# Side-chain substitutions in a minibinder against a nuclear transport factor 2 family protein

A protein surface that mixes charged and nonpolar groups poses a chemical problem: a binder must cover the nonpolar ones without stranding charges away from water. The site examined here, on a nuclear transport factor 2 family protein from Chitinophagaceae, was such a surface. All structures and binding effects described below were predicted by computation, and none was measured in a laboratory.

Target sequence: MTTKELAIRLVDLCRNGKIEEAKEELFAQDIVSLEPYEGILPKETKGMDAIRRKAELFISMVENFYGSIISDPVVAGDYFSVAWDTDLQIKGEPRKTNSELCVYKTSAGKIISEQFFY

Starting binder sequence: MSRKEKFLDAIDRLEKFFDKHGDDPYARNFLADVIELLIYYLKEEGDEPAAKAASSILEEVRSNPGSDYRRIFRELRIMAEKLPQ

The 85-residue minibinder met the target mainly through its first two helices. At each step, a script made substitutions in the best design so far, and the variant was compared with that design.

## Step 1. Positions 29 and 34

Glutamine was put in place of Asn29 and serine in place of Val34, both in the binder's second helix. Asn29 had rested against target Gly17, while Val34 had grazed target Ile59.

Versus the starting design, this variant was probably a far weaker binder, and it was dropped. It had no reliably modelled position on the target. Serine may have removed useful nonpolar surface, but the lengthened amide could also have been responsible.

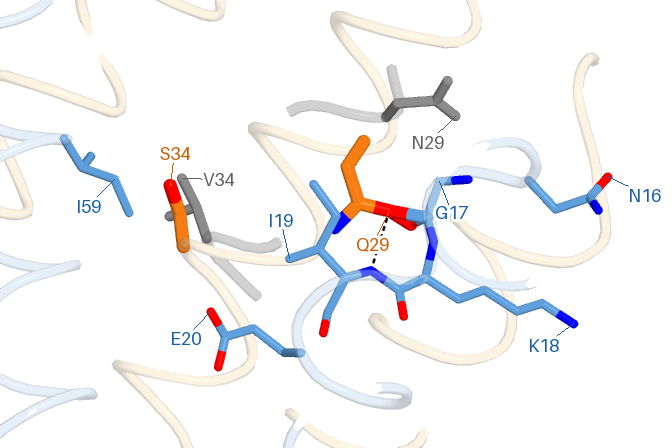
Gln29 and Ser34 near target Gly17 and Ile59, with old side chains in gray, new ones in orange and target residues in blue. In every panel, a dashed line is a polar contact in that particular model; some don't hold up in repeat predictions, and the text doesn't count them.

## Step 2. Positions 10 and 36

Lysines were introduced in place of Ala10, a first-helix residue in faint contact with target Ile59, and Glu36, a second-helix residue lying against target Glu20 and near the like charge of Glu21.

Upon these substitutions, the complex was predicted to form far less readily, and the pair was discarded. No dependable arrangement emerged. Although Lys36 might have complemented the glutamates, a long, charged residue beside Ile59 may have been hard to accommodate.

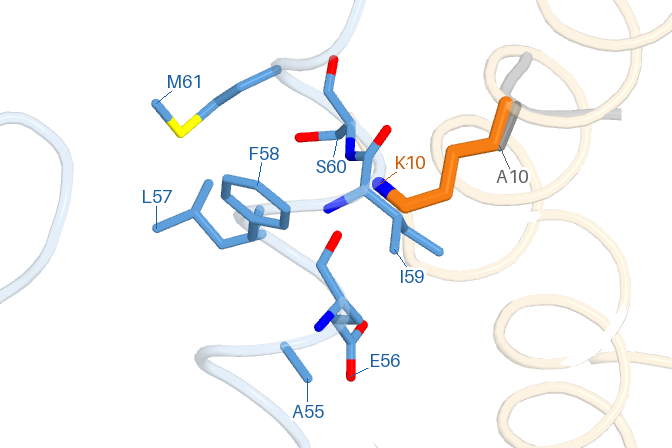
Lys10 in place of alanine near target Ile59 and Ser60, with the variant overlaid on the earlier design's pose.

## Step 3. Position 36

Valine alone was tried in place of Glu36, the neighbor of target Glu20 and Glu21.

So altered, the binder was expected to engage the target far less readily, and glutamate stayed. Its placement became uncertain. Removing a nearby like charge was evidently no help in this design, and the contacts did not explain the loss.

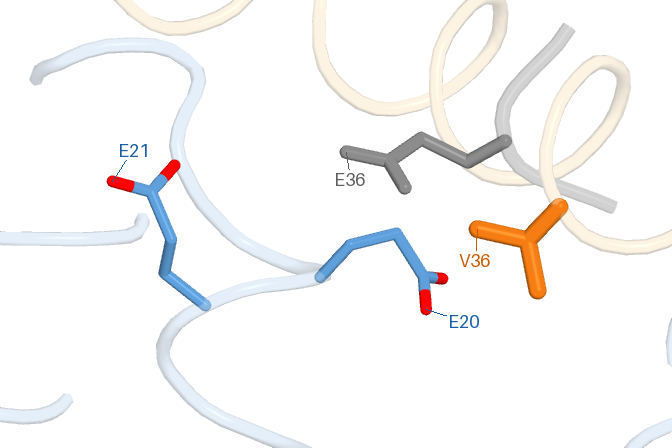
Val36 in place of glutamate beside target Glu20 and Glu21.

## Step 4. Positions 3 and 13

In the first helix, isoleucine was placed instead of Arg3 and valine instead of Arg13. Arg3 had formed a salt bridge with target Glu56. Arg13 had hydrogen-bonded to the target backbone at Ile59 and Val62, and lay against Val62, Glu63 and Lys91.

Relative to the starting design, the variant was probably a much weaker binder and was set aside. No convincing complex was obtained. Neither hydrocarbon could reproduce arginine's polar interactions, though their separate effects were unresolved.

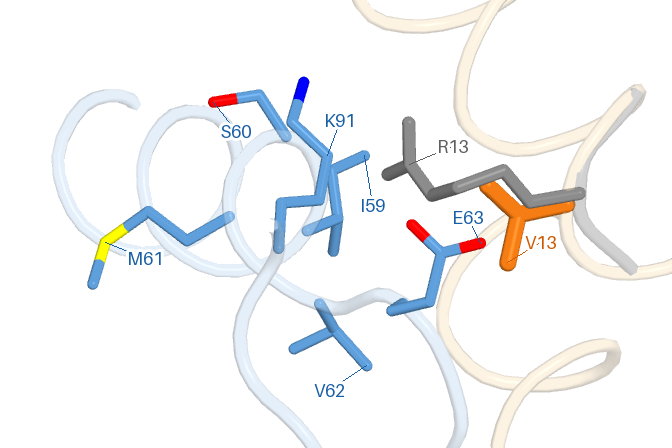
Val13 in place of arginine near target Ile59, Val62, Glu63 and Lys91, with the variant overlaid on the earlier pose.

## Step 5. Positions 7 and 13

Leucine was introduced in place of Phe7, which had contacted target Ile59 from the first helix, and serine in place of the backbone-bonding Arg13.

With these substitutions, the modelled complex formed much less readily, and neither was kept. The binding geometry was undefined. Serine was presumably too short to reach the target backbone, and leucine may have covered Ile59 less fully.

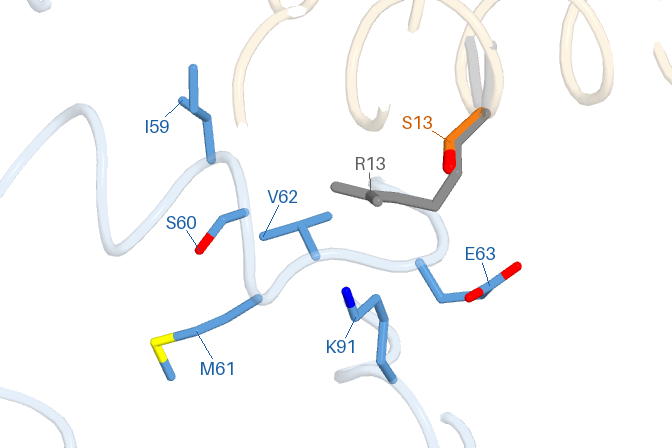
Ser13 in place of arginine near target Val62 and Glu63, with the variant overlaid on the earlier pose.

## Step 6. Position 13

Histidine was tested alone in place of Arg13, which had reached the target segment from Ile59 to Glu63.

The binder was now predicted to bind far less readily, so arginine remained. The variant could not be positioned with confidence. This isolated loss suggested that the site needed arginine's length and positive charge, and that a shorter hydrogen-bonding ring was insufficient.

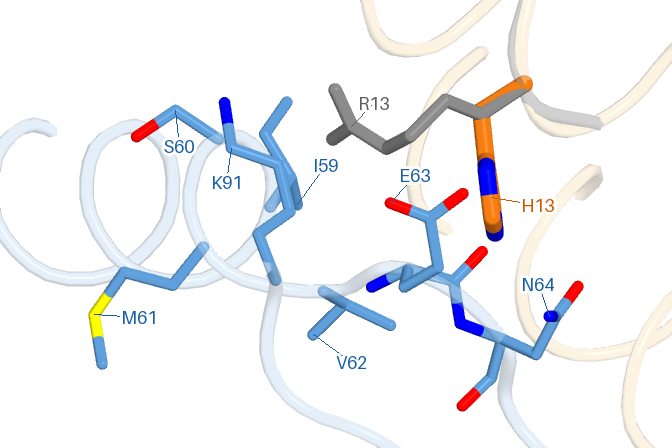
His13 in place of arginine near target Ile59, Val62 and Glu63, with the variant overlaid on the earlier pose.

## Step 7. Positions 3 and 26

Valine was put in place of Arg3, the salt-bridge partner of target Glu56, and proline in place of Tyr26, which had lain along target Phe65, Tyr66 and Gly67 at the start of the second helix.

Versus the starting design, this variant was probably the stronger binder, and both substitutions were carried forward. Val3 still touched Glu56, and Pro26 kept to the same strand. Binder Arg13 exchanged its backbone hydrogen bonds for a salt bridge with target Glu63, while binder Tyr40 lost its hydrogen bond to target Arg52. Proline often suits the start of a helix and may have steadied this one, but its contribution was not isolated.

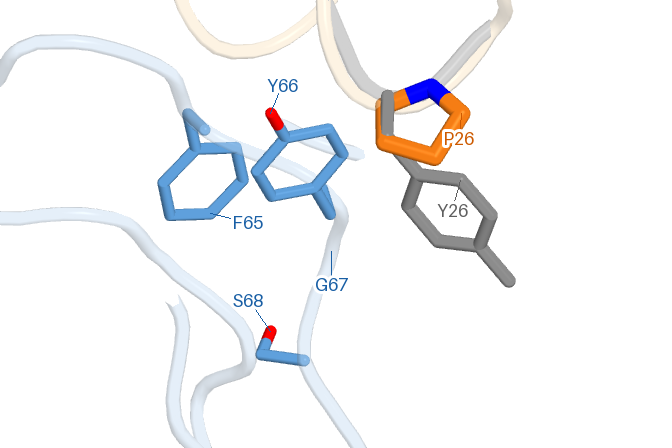
Pro26 in place of tyrosine beside target Phe65, Tyr66 and Gly67.

## Step 8. Position 41

Arginine was introduced in place of Tyr41, a second-helix residue that had touched and hydrogen-bonded to target Glu56.

Upon this substitution, the complex was predicted to form more readily, giving a new best design so far. Arg41 made a salt bridge with Glu56 and lay against target Arg53 despite their like charges. Binder Lys6 lost its own bridge to Glu56 but reached target Leu57, and binder Phe7 and Ala10 gained contacts with target Glu56 and Ile59, respectively. Binder Val3 left Glu56, and Asp33 lost its hydrogen bond to the target's Glu20 backbone. A charged partner probably suited Glu56 better than a neutral hydroxyl had.

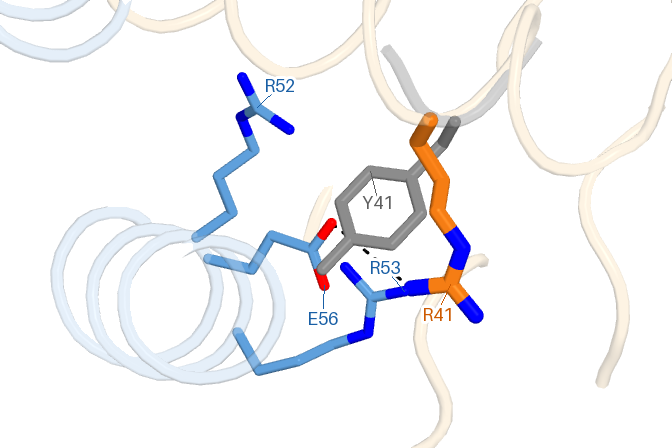
Arg41 in place of tyrosine near target Arg52, Arg53 and Glu56.

## Step 9. Positions 7 and 9

The first helix received glutamate in place of Phe7, which had covered target Glu56 and Ile59, and serine in place of Asp9, which had formed a salt bridge with target Lys91.

Carrying both, the binder was expected to bind much less readily, and they were rejected. No trustworthy complex resulted. Likely causes were an acid placed beside Glu56 and nonpolar Ile59, the loss of the partner for Lys91, or both.

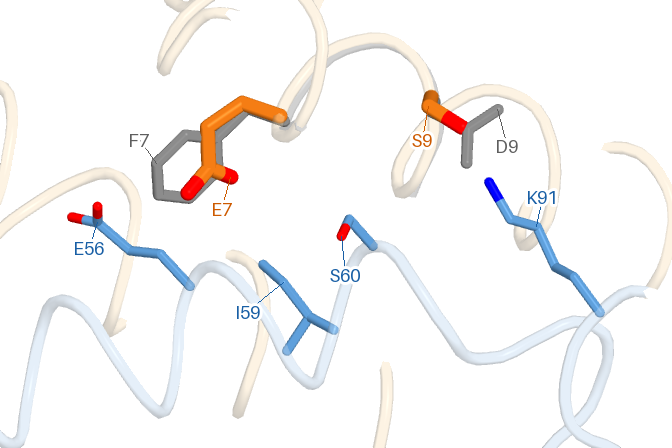
Glu7 and Ser9 near target Glu56, Ile59 and Lys91, with the variant overlaid on the earlier pose.

## Step 10. Positions 6 and 29

Glutamine was tried in place of Lys6, which had lain against target Leu57 and Ser60, together with serine in place of Asn29, the neighbor of target Gly17.

Compared with the best design so far, the variant was probably a far weaker binder and was not retained. Its orientation remained unsettled. Losing a positive charge near the acidic target helix may have mattered, as may shortening residue 29.

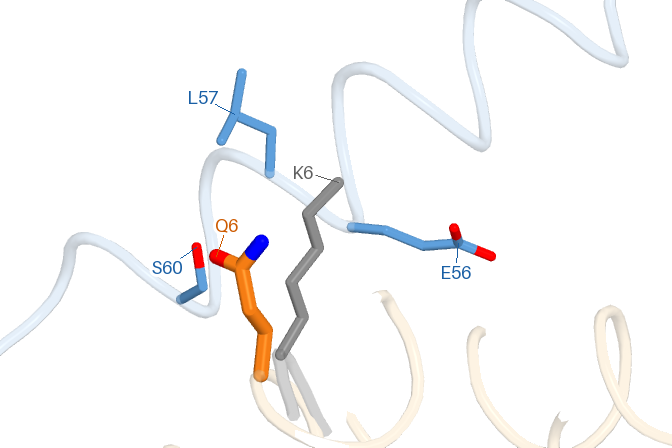
Gln6 in place of lysine near target Glu56, Leu57 and Ser60, with the variant overlaid on the earlier pose.

## Step 11. Position 6

Phenylalanine alone was put in place of Lys6, beside target Leu57 and Ser60.

After this substitution, the computed complex formed far less readily, and lysine was kept. No reliable binding mode was found. As with glutamine, the charge was gone, which suggested that lysine supplied more than nonpolar contact even without a direct salt bridge.

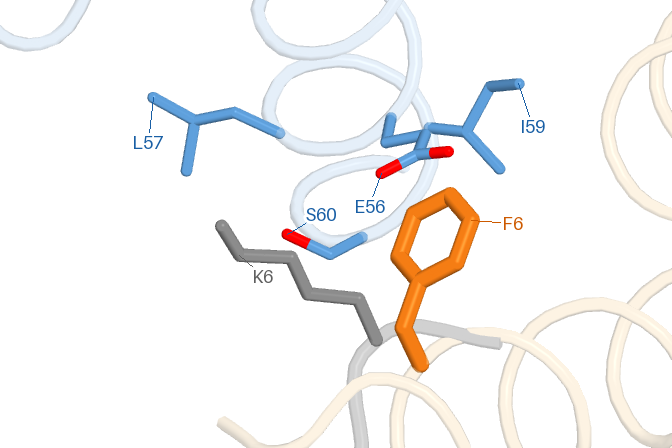
Phe6 in place of lysine near target Glu56, Leu57 and Ser60.

## Step 12. Positions 10 and 26

Valine was introduced in place of Ala10, which had touched target Ile59, and asparagine in place of Pro26, which had rested on target Tyr66 and Gly67.

The resulting binder was predicted to bind less readily, and neither substitution was adopted. Val10 still met Ile59, while Asn26 contacted target Phe65 through Gly67 and hydrogen-bonded to the Tyr66 backbone. Binder Asp33 regained its bond to the target's Glu20 backbone, but Lys6 lost target Leu57. The added hydrogen bonds may have been outweighed by crowding at position 10 or the loss of proline's rigidity.

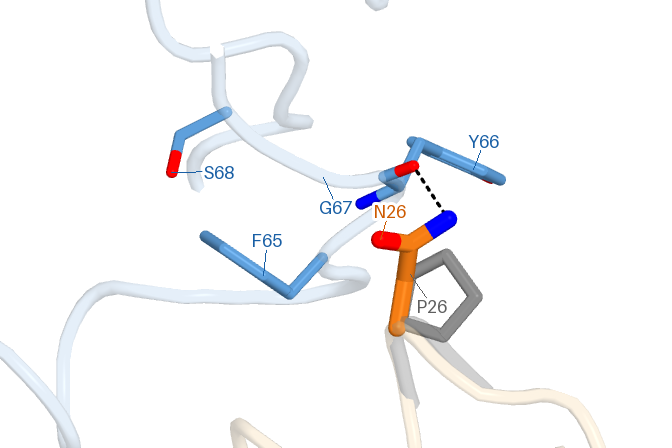
Asn26 in place of proline beside target Phe65, Tyr66 and Gly67.

## Step 13. Position 30

Leucine was placed instead of Phe30, a second-helix residue nestled against target Ile59, Val62 and Phe65.

Versus the best design so far, the leucine variant was probably a much weaker binder, so phenylalanine stayed. The variant lacked a well-defined position. Because both residues are hydrophobic, this nonpolar patch appeared to need the size or flat shape of the ring.

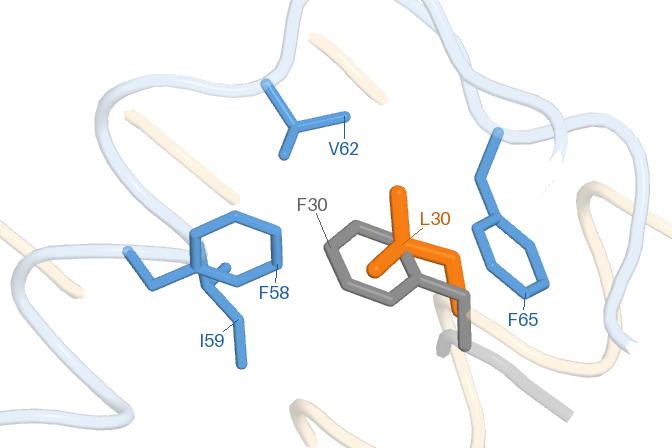
Leu30 in place of phenylalanine near target Ile59, Val62 and Phe65.

## Step 14. Positions 9 and 13

Tyrosine was put in place of Asp9 and phenylalanine in place of Arg13. The old residues had formed salt bridges with target Lys91 and Glu63, respectively.

Upon these substitutions, the complex was expected to form far less readily, and they were abandoned. Tyr9 lay against target Ser60 and Lys91, and Phe13 against Glu63, but the salt bridges were gone. Aromatic contact seemed a poor replacement for charge pairing here.

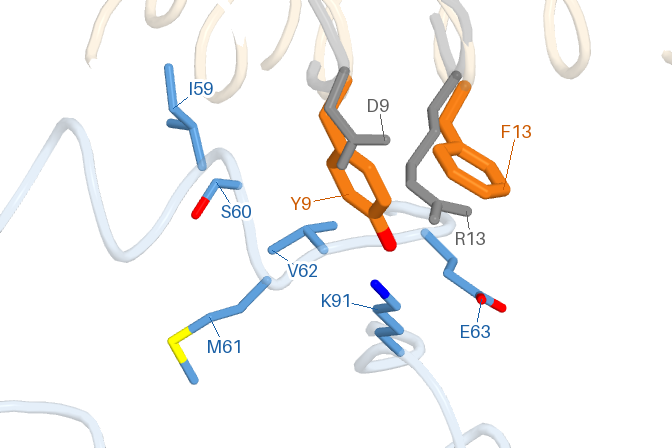
Tyr9 and Phe13 in place of aspartate and arginine near target Ser60, Glu63 and Lys91.

## Step 15. Positions 29 and 40

Histidines were introduced in place of Asn29, next to target Gly17, and Tyr40, which had contacted target Glu24 and Arg52 from farther along the second helix.

Thus modified, the binder was predicted to bind more readily and became the best design so far. His29 remained against Gly17, while His40 touched only Glu24. Binder Asp33 gained hydrogen bonds to the target backbone at Ile19 and Glu20, although binder Glu36 lost its bond to the Glu21 backbone and Arg41 no longer rested on target Arg53. The histidines may have let the helix seat more closely around Asp33, but neither could be credited separately.

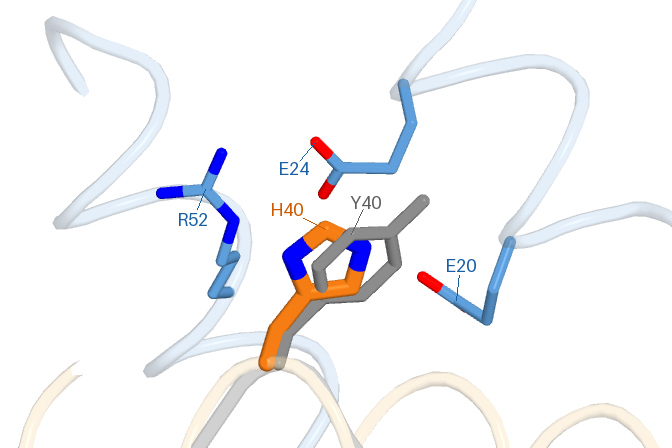
His40 in place of tyrosine near target Glu20, Glu24 and Arg52.

## Step 16. Positions 10 and 37

Valine was tried in place of Ala10, beside target Ile59, with proline in place of Leu37, which had contacted target Glu20, Ala55 and Ile59.

Against the best design so far, this variant was probably a far weaker binder and was discarded. No credible placement was obtained. A proline within the second helix probably distorted it and removed leucine's nonpolar contacts, though valine may have added to the cost.

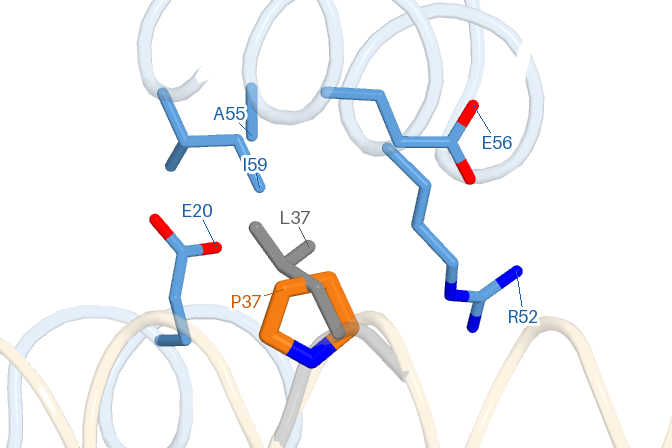
Pro37 in place of leucine near target Glu20, Ala55 and Ile59, with the variant overlaid on the earlier pose.

## Step 17. Positions 36 and 50

Valine was put in place of Glu36, which had lain against target Glu20 and Glu21, and glycine in place of Ala50, a third-helix residue without persistent target contact.

With this pair, the modelled complex formed about as readily as before, and the best design so far stood. Val36 touched the same glutamates, Gly50 stayed clear of the target, and binder His40 gained a hydrogen bond to target Glu24. The contrast with step 3 suggested that tolerance of valine depended on the surrounding sequence, whether the adopted substitutions or Gly50.

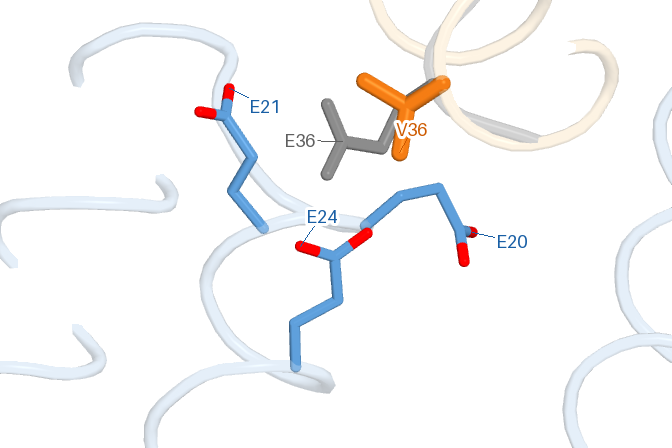
Val36 in place of glutamate near target Glu20, Glu21 and Glu24.

## Step 18. Position 21

Asparagine was introduced in place of His21, a first-helix residue that had made no lasting contact with the target.

The binder was expected to bind much as before, and the substitution was not carried forward. Asn21 also stayed off the interface, which probably explained the indifference, although binder Arg41 regained contact with target Arg53.

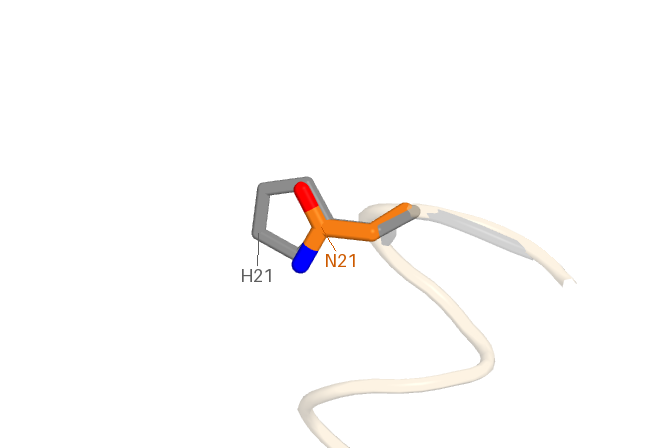
Asn21 in place of histidine, with no target residue near enough to be drawn.

## Step 19. Position 33

Asparagine was tested in place of Asp33, which had hydrogen-bonded from the second helix to the target backbone at Ile19 and Glu20.

Versus the best design so far, the variant was probably about as good a binder, and aspartate was retained. Asn33 hydrogen-bonded to Glu20, while binder Glu36 took up bonds to the target backbone at Glu20 and Glu21, and His40 left target Glu24. This rearrangement may have compensated for the lost aspartate bonds.

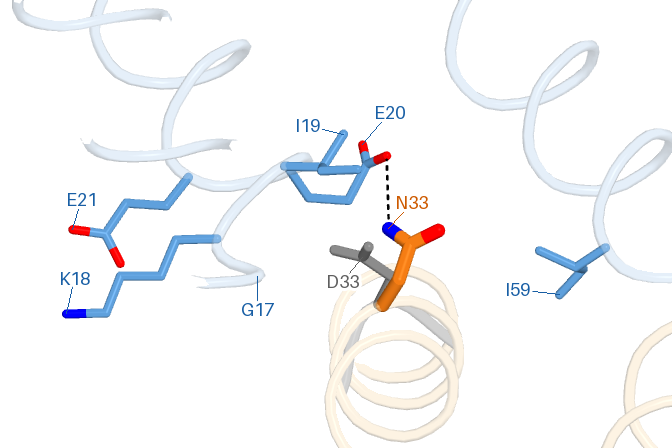
Asn33 in place of aspartate near target Ile19, Glu20 and Glu21.

## What the target wanted from a binder

The best design overall came from step 15 and carried Val3, Pro26, His29, His40 and Arg41. It was predicted to bind far better than the starting design, with a confidently modelled interface.

Final binder sequence: MSVKEKFLDAIDRLEKFFDKHGDDPPARHFLADVIELLIHRLKEEGDEPAAKAASSILEEVRSNPGSDYRRIFRELRIMAEKLPQ

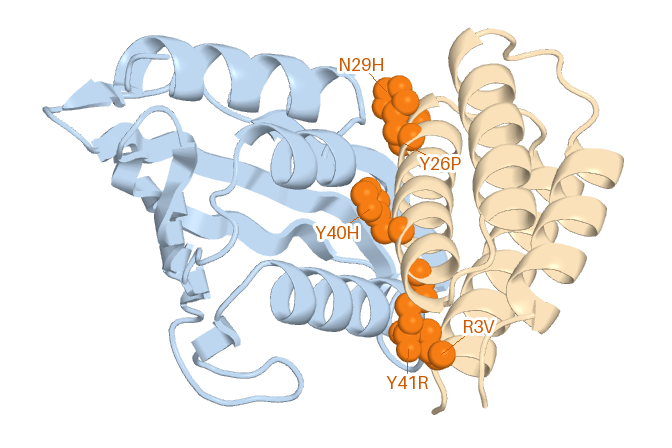
The final complex, with the target in pale blue, the binder in pale orange and side chains that differ from the start as orange spheres.

The predictions favored a nonpolar center over target Ile59, Val62 and Phe65. Binder Phe30 covered this patch and could not be exchanged for leucine, while Phe7, Ala10, Val34 and Leu37 surrounded Ile59. Their individual importance was less certain, because they were changed only alongside other residues.

Around that center, the predictions favored complementary charges: binder Arg41 for target Glu56, Arg13 for Glu63 and Asp9 for Lys91, with binder Lys6 beside target Leu57 and Ser60. Single substitutions supported the basic residues at positions 6, 13 and 41. Position 33 accepted either an acid or an amide as a hydrogen-bonding partner near target Glu20. Proline at 26 and histidines at 29 and 40 suited the edges, although each arrived as part of a pair.

The predictions argued against neutral replacements for Lys6 or Arg13 and a smaller residue at position 30. More tentatively, they disfavored enlarging Ala10, placing charged or polar groups against target Ile59, and putting proline in the middle of the second helix.